# Tuning a Nanobody Against a DUF1905 Domain, One Replacement at a Time

## The starting design and how it sits

The target is a bacterial DUF1905 domain-containing protein, and the binder is a nanobody, a single antibody domain that reaches its target mainly through three loops, CDR1 to CDR3. Residue numbers run sequentially along each chain and do not follow an antibody numbering scheme.

Target sequence: MDEYERKIKAKVWLYPGPSPWYFITIPEKNSLEIKKKFGAFHRGWGSIPVRIRLGLTNWDTSIFWEKKGTYILPIKKSVRASEKITSGDTVSFTMTIQNIV

Starting nanobody sequence: QVQLQESGGGLVQAGGSLRLSCTASGRTFGIEYMGWFRQAPGKEREFVATVLVFIGSTDYADSVKGRFTISRDNAKNTVYLQMNSLKPEDTAVYYCAARVRLRPDSIEIYDYWGQGTQVTVSS

Predicted complex (target, then binder):
């Protein structure tokens, strides 16, 4: 059984580089659970494929391991537009990880 | 499809330096990581270094920290591996790799590999 599903509430932040990206940091507790259960998928890569349900929007993406010990979740422009999300907002979403072999 | 082209391998004495490069081409819009792995004879391929494309953050295997540096040319799909203070145990075929999501809404992730470049460190 490889399924992992959690409801998460976290703040949206902006990475302001030349090509800015919006992210959510997955809370440390959830990040450590994921690392323990799915860390073998890393194999040097820091990403795990996920399905996100936020408001009325579903999409597939990845979460990415950061040196700080948490995963970050990118939020694409179309989702931010549909759900009216900006930097500083707190959002709630469901994240699902399935067997990704 | 993504194609990866490595260069820069060769023979070097212990304590020396080499710089590897790798350029990605093809459907590169979905690349999430680029990095380097290596495989010594009779051993499994092992992680060396990676860069997360979104924010440029890097990670390294413990065995190479402080000696190897990965960098990325932001204007190109090119990564470099600067290898300093080389040891005989660094001898391996070095593979450029990319982790790619080809369709933006797909759960599917593909790993693409270069053909490898030989690095030989003589004692």

In the modelled complex, the target's Trp45, in a loop between Gly44 and Gly46, lies at the heart of the interface. The binder's Tyr33 (CDR1), Phe37 (framework), and Ala97 and Arg99 (CDR3) all pack against it. Tyr33 also hydrogen-bonds to the backbone of target Gly46. CDR2 covers a greasy patch: binder Phe54 packs on target Trp21, Phe23, Phe64 and Pro74. Further along CDR3, Arg101 hydrogen-bonds to target Thr61 and Ser62, Asp105 forms a salt bridge with target Lys76, and Ile107 and Ile109 pack near target Pro49.

The structures, and the verdicts on whether a replacement helps or hurts binding, are all computed; none is a laboratory measurement. Each mutant is compared with the reference, the best design so far.

## T50N

The T50N mutant, with a replacement in CDR2, is predicted to bind better than the reference. Thr50 only grazes the target's Gly44 and Trp45, whereas Asn50 packs on Trp45. The larger side chain probably gives the binder a firmer hold on that tryptophan. T50N is carried forward, so the reference now has Asn50.

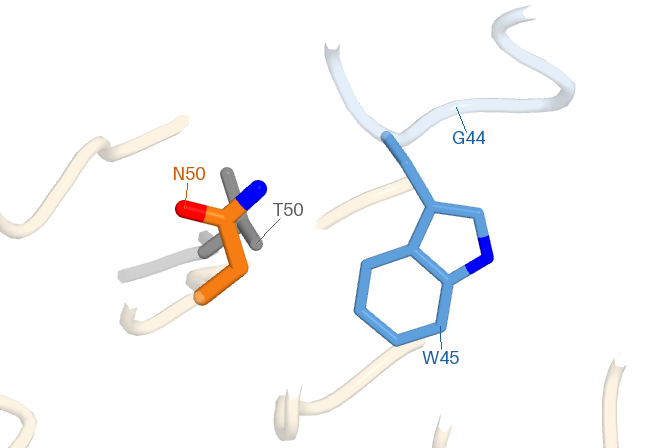
Close-up of T50N beside target Gly44 and Trp45, with the old side chain in gray, the new one in orange and the target's residues in blue. Each close-up shows one of several predicted models, with close polar atoms joined by dashes; the text follows the consensus of the predictions, so the two can differ.

## R101T

Replacing Arg101 in CDR3 with threonine is expected to reduce affinity sharply. In the reference, Arg101 packs on target Thr61 and hydrogen-bonds both to that residue's backbone and to Ser62. The mutant has no reliable predicted placement, so its own contacts cannot be read. Threonine is shorter and uncharged, and probably cannot replace what the long arginine does here. Arg101 stays.

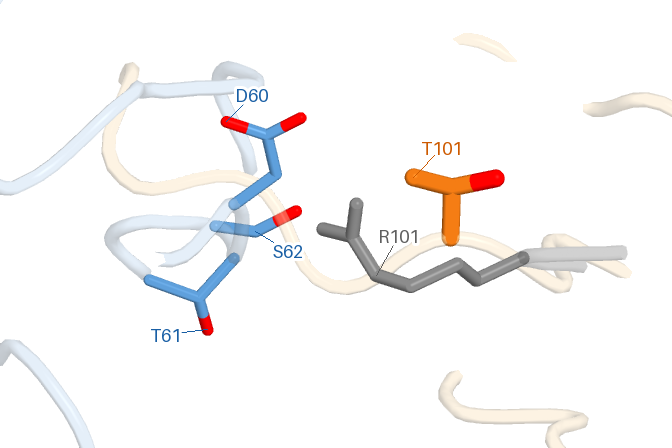
Close-up of R101T, laid onto the earlier design's pose, near target Asp60, Thr61 and Ser62.

## N50V and Y110F

The mutant combining N50V in CDR2 with Y110F in CDR3 is a poorer predicted binder than the reference. Val50 still packs on target Trp45, as Asn50 does, but it gives up the polar group. Residue 110 has no steady contact with the target as either tyrosine or phenylalanine. Elsewhere, the binder's Ile109 loses its packing on target Pro49. Because the replacements arrive together, the drop cannot be assigned to either one. The reference keeps Asn50 and Tyr110.

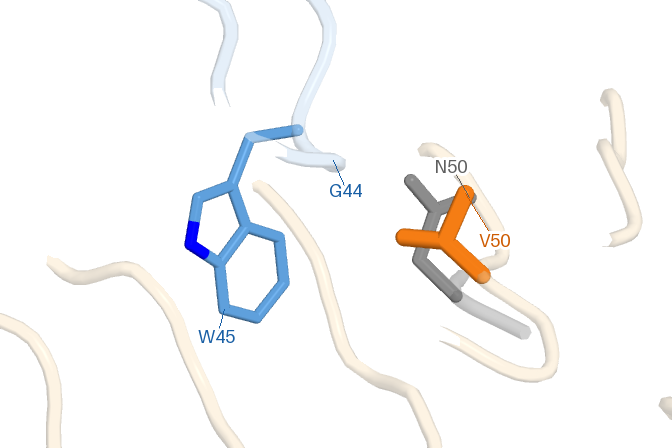
Close-up of N50V beside target Gly44 and Trp45.

## Y33S and P104F

Together, Y33S in CDR1 and P104F in CDR3 are predicted to diminish binding. Tyr33 packs on target Trp45, Gly46, Ser47 and Phe64, and hydrogen-bonds to the backbone of Gly46; Ser33 keeps only the packing on Trp45. At the other site, Pro104 lightly brushes target Asp60, while Phe104 lightly brushes Lys76 instead. The loss of a large aromatic side chain at position 33 is a likely contributor, though the pair does not isolate it. Neither replacement is kept.

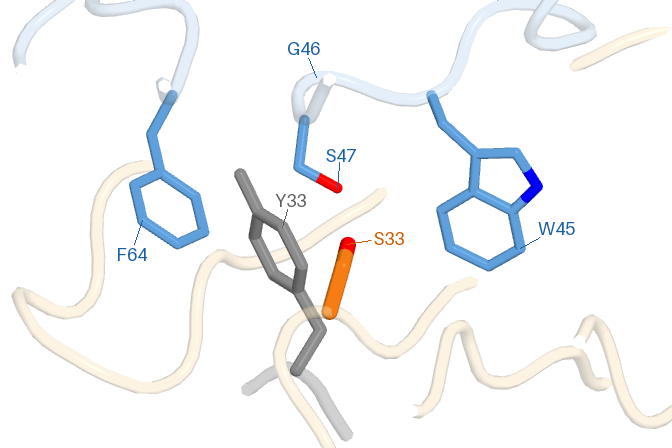
Close-up of Y33S among target Trp45, Gly46, Ser47 and Phe64.

## A97L

The A97L mutant, altered at the base of CDR3, is predicted to bind far worse than the reference. Ala97 is a small residue that packs directly on target Trp45. With leucine there, the model gives no trustworthy placement of the binder, so no new contacts can be described. The likeliest reason is size: leucine is much bulkier than alanine, at a spot already close to a large tryptophan. Ala97 remains.

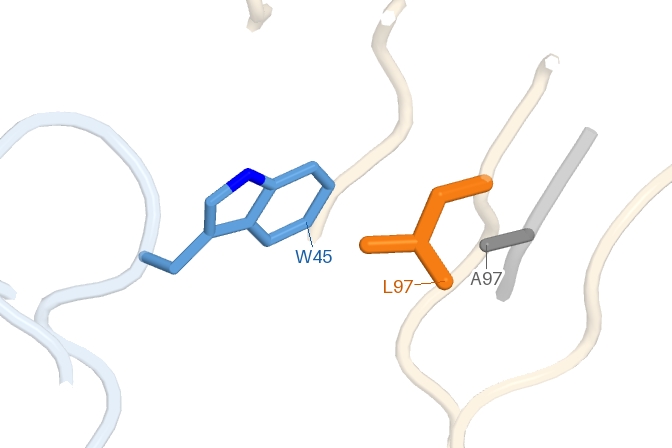
Close-up of A97L beside target Trp45.

## E108D and I109H

With E108D and I109H introduced together in CDR3, the mutant is a much poorer predicted binder. Glu108 has no steady contact with the target, while Ile109 packs on target Pro49. The mutant's placement is too uncertain to show what Asp108 and His109 do. Exchanging a greasy isoleucine for a more polar histidine next to a proline may be part of the problem, but the two replacements are not separated. The reference is unchanged.

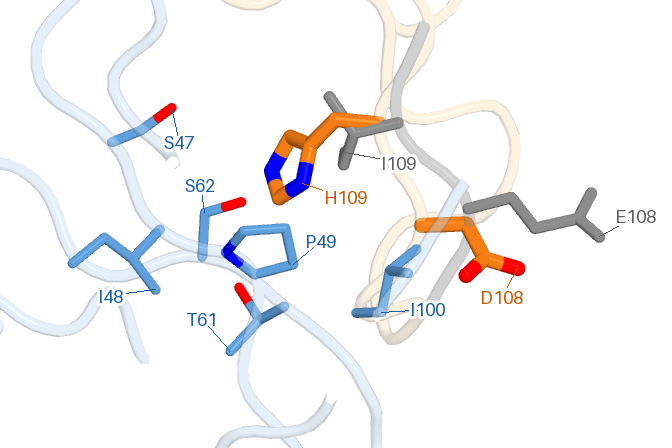
Close-up of I109H and E108D, laid onto the earlier design's pose, near target Ser47, Ile48, Pro49, Thr61, Ser62 and Ile100.

## L52I and F54M

The double CDR2 mutant, L52I with F54M, is expected to have far lower affinity than the reference. Ile52 keeps the packing on target Phe64 that Leu52 has. Met54 still packs on target Trp21 and Pro74 and picks up Phe23, but loses Phe64. The backbone hydrogen bond from the binder's Thr58 to target Lys67 also disappears. These modest shifts do not account for so large a drop, and the pair leaves open which replacement matters more. Leu52 and Phe54 stay.

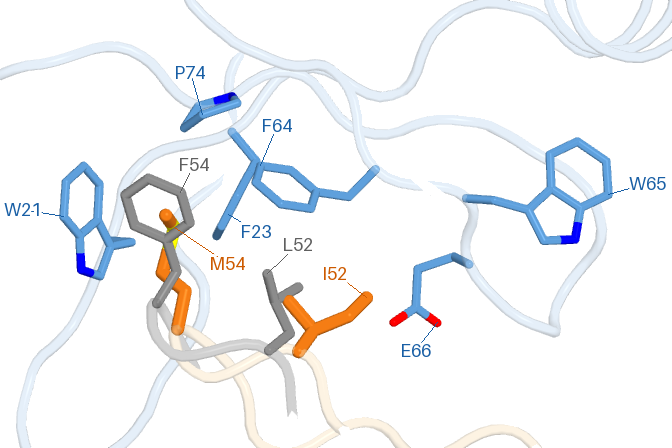
Close-up of F54M and L52I near target Trp21, Phe23, Phe64, Trp65, Glu66 and Pro74.

## N50Y

Replacing Asn50 in CDR2 with tyrosine is predicted to boost binding. Both residues pack on target Trp45, so the list of contacts barely distinguishes them. A plausible reason is that tyrosine offers a larger, aromatic surface to the tryptophan. N50Y is carried forward, and the reference now has Tyr50.

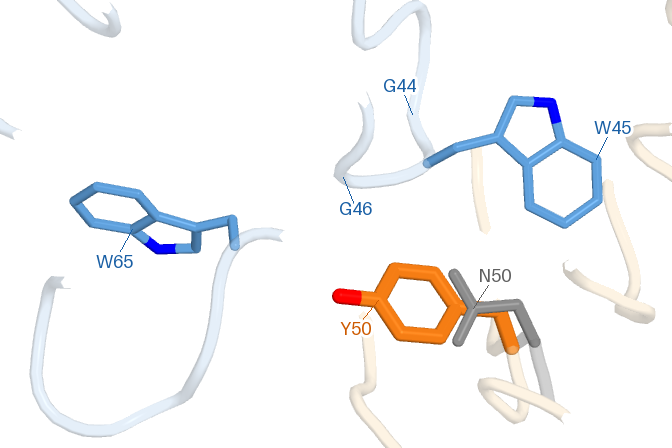
Close-up of N50Y near target Gly44, Trp45, Gly46 and Trp65.

## F54I and I107V

The mutant pairing F54I in CDR2 with I107V in CDR3 is predicted to bind far worse than the reference. Phe54 packs on target Trp21, Phe23, Phe64 and Pro74; Ile54 keeps only Trp21 and Phe23. Ile107 packs on target Pro49, Val50 and Asp60, and the shorter Val107 keeps only Asp60. A new hydrogen bond between the binder's Glu32 and target Ser62 does not make up for this. Both sites lose greasy contact, which probably hurts, but their shares are unknown. Phe54 and Ile107 stay.

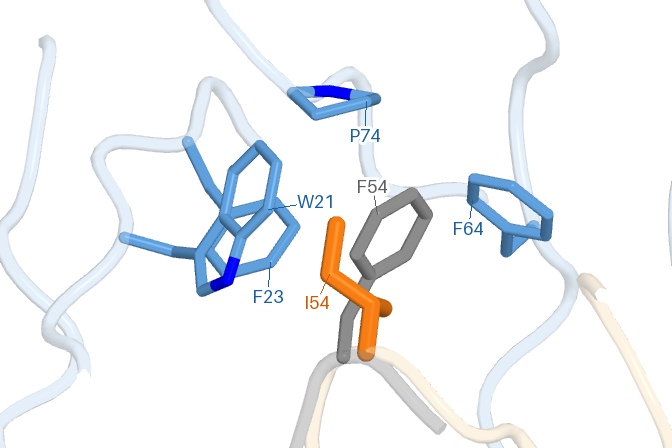
Close-up of F54I near target Trp21, Phe23, Phe64 and Pro74.

## G35V

G35V, at the end of CDR1, yields a much poorer predicted binder. Gly35 has no side chain beyond a hydrogen and only grazes target Trp45. The valine mutant has no dependable predicted placement, so its contacts are unknown. As valine is larger, crowding is the likely cause. Gly35 is retained.

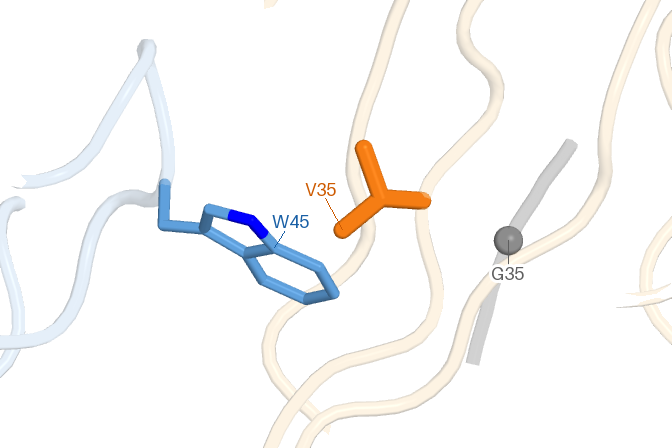
Close-up of G35V beside target Trp45.

## F54I

On its own, F54I is expected to reduce affinity severely. Ile54 keeps the packing on target Trp21, Phe23 and Pro74 but loses Phe64. Meanwhile the binder gains two hydrogen bonds, from Glu32 to target Ser62 and from Arg99 to target His42. One lost contact against two gained does not explain the size of the drop. Phe54 stays in the reference.

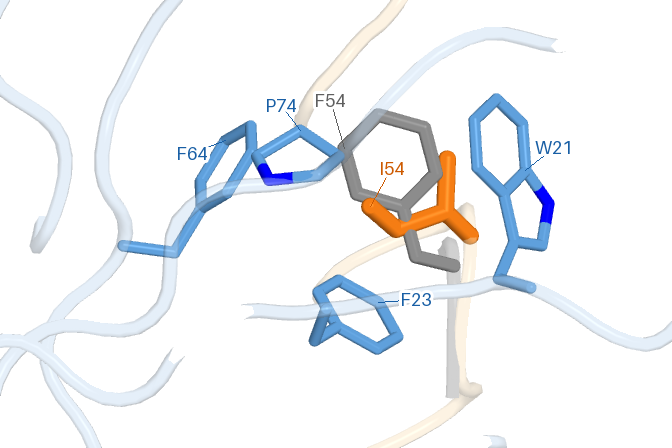
Close-up of F54I alone, near target Trp21, Phe23, Phe64 and Pro74.

## F54I and Y110S

Combining F54I in CDR2 with Y110S in CDR3 gives a better predicted binder than the reference. Ile54 makes the same contacts as in the single mutant, with target Trp21, Phe23 and Pro74. Neither Tyr110 nor Ser110 touches the target steadily. The binder's Glu32 gains hydrogen bonds to target Ser47 and Ser62, while Ser57 loses its hydrogen bond to Glu66 and Ile107 its packing on Val50.

F54I alone is predicted to be harmful, so the benefit depends on having Ser110 alongside it. Y110S has not been tested alone, and the contacts do not show how it helps. Both replacements are carried forward: the reference now has Tyr50, Ile54 and Ser110.

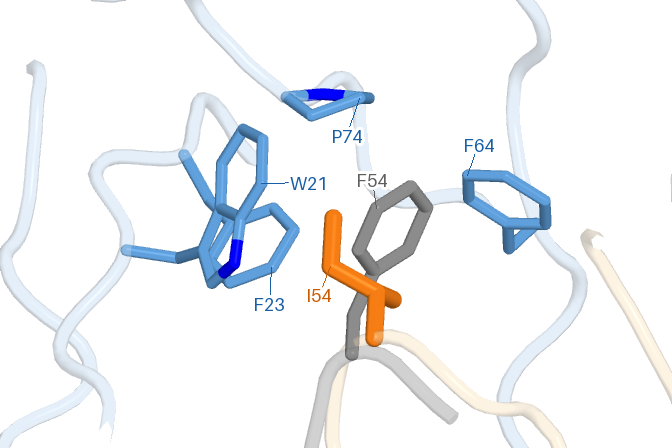
Close-up of F54I, from the mutant that also carries Y110S, near target Trp21, Phe23, Phe64 and Pro74.

## Y33N

The Y33N mutant, changed in CDR1, is predicted to bind far worse than the reference. Tyr33 packs on target Trp45, Gly46, Ser47 and Phe64, and hydrogen-bonds to the backbone of Gly46 and Ser47. Asn33 packs only on Trp45, with one hydrogen bond to Ser47. Elsewhere, Glu32 loses its hydrogen bond to Ser47, and Ile55 its backbone hydrogen bond to target Tyr15. Asparagine is smaller and not aromatic, so it probably cannot cover the same surface. Tyr33 stays.

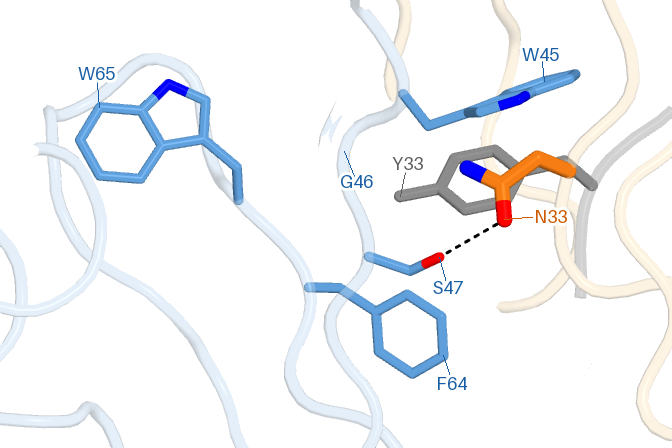
Close-up of Y33N among target Trp45, Gly46, Ser47, Phe64 and Trp65.

## R99V

Replacing Arg99 in CDR3 with valine is predicted to diminish binding greatly. Arg99 packs on target Phe41 and Trp45 and hydrogen-bonds to Ser47 and to the backbone of Phe41 and Ser47. It also sits close to target Arg43, a like charge that should count against it. Val99 removes that clash of charges but keeps only the packing on Trp45. The lost hydrogen bonds probably outweigh the relief. Arg99 stays.

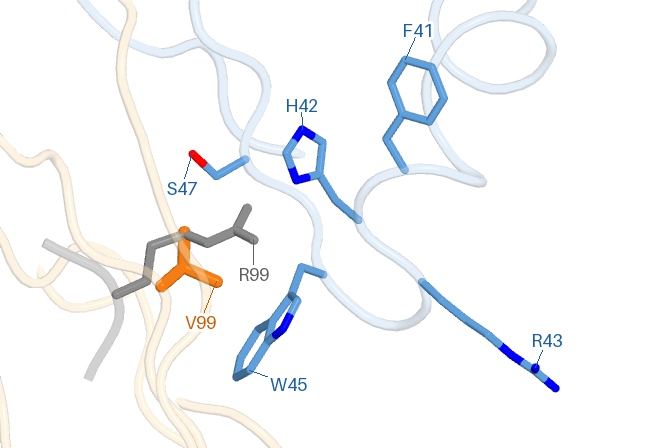
Close-up of R99V near target Phe41, His42, Arg43, Trp45 and Ser47.

## Y33N and Y50T

The mutant carrying Y33N in CDR1 and Y50T in CDR2 is a far poorer predicted binder than the reference. Asn33 again keeps packing on target Trp45 but loses the rest of tyrosine's contacts. Thr50 also packs on Trp45, but no longer on Gly44 as Tyr50 does. Y33N is predicted to be very damaging by itself, so this result says little about Y50T. Both tyrosines stay.

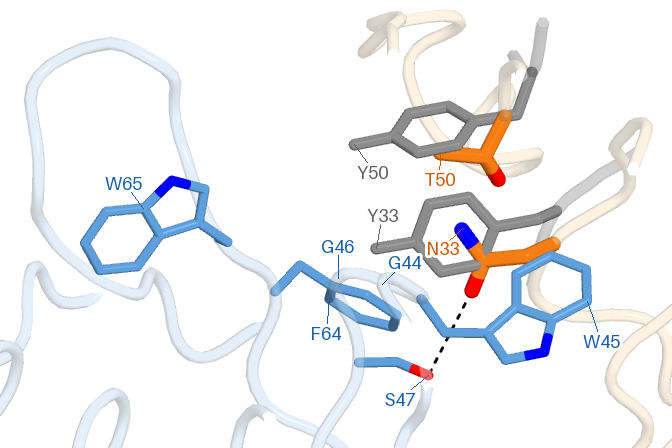
Close-up of Y33N and Y50T near target Gly44, Trp45, Gly46, Ser47, Phe64 and Trp65.

## I107F

I107F, in CDR3, is predicted to bind worse than the reference. Ile107 packs on target Pro49 and Asp60. Phe107 keeps both and adds Val50, Arg51 and Gln98, while the binder's Ile54 loses its packing on Pro74. More contact at the altered site comes with a weaker prediction, and the contacts do not explain why. Ile107 stays.

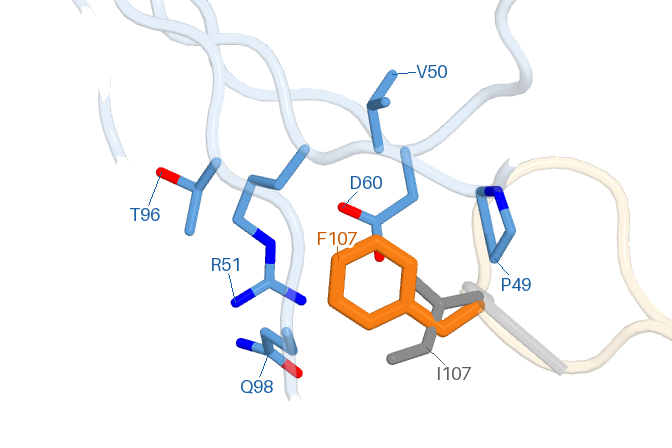
Close-up of I107F near target Pro49, Val50, Arg51, Asp60, Thr96 and Gln98.

## The final design

The best design is the reference with Tyr50, Ile54 and Ser110, which differs from the start by T50Y, F54I and Y110S. It is predicted to bind far better than the starting design, in a confidently modelled pose.

Final nanobody sequence: QVQLQESGGGLVQAGGSLRLSCTASGRTFGIEYMGWFRQAPGKEREFVAYVLVIIGSTDYADSVKGRFTISRDNAKNTVYLQMNSLKPEDTAVYYCAARVRLRPDSIEISDYWGQGTQVTVSS

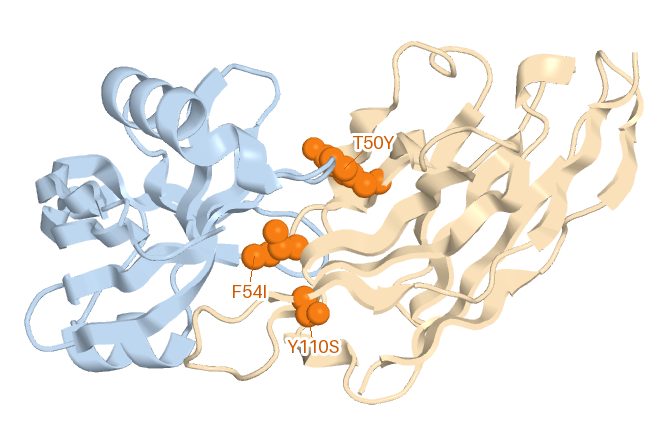
The whole final complex, with the target in pale blue, the binder in pale orange and the side chains that differ from the start as orange spheres.

## What this target wants from a binder

The predictions favor a binder built around target Trp45. Position 33 wants a tyrosine, which reaches past the tryptophan to Gly46, Ser47 and Phe64; asparagine alone fares far worse, and serine does poorly in a pair. Position 50 favors a larger side chain that packs on Trp45, with tyrosine ahead of asparagine and asparagine ahead of threonine. Positions 35 and 97 are best left as glycine and alanine, since the bulkier residues tried there are predicted to be very harmful.

Two arginines in CDR3 carry much of the polar contact: Arg99 with target Phe41 and Ser47, and Arg101 with Thr61 and Ser62. The short, uncharged replacements tried there are predicted to cost a great deal.

The greasy patch of target Trp21, Phe23 and Pro74 calls for a hydrophobic residue at position 54, but the best choice depends on its surroundings: isoleucine is favored with Ser110 and disfavored with Tyr110. At position 107, isoleucine is favored over phenylalanine, even though phenylalanine touches more of the target; valine was tried only alongside F54I, so its own effect is open. Isoleucine at 109 also looks worth keeping, though histidine there was tested only together with E108D.

The broader lesson is to avoid bulk where the binder already sits tight against Trp45, to avoid trimming the side chains that reach across the target, and not to take a longer list of contacts as proof of a better predicted binder.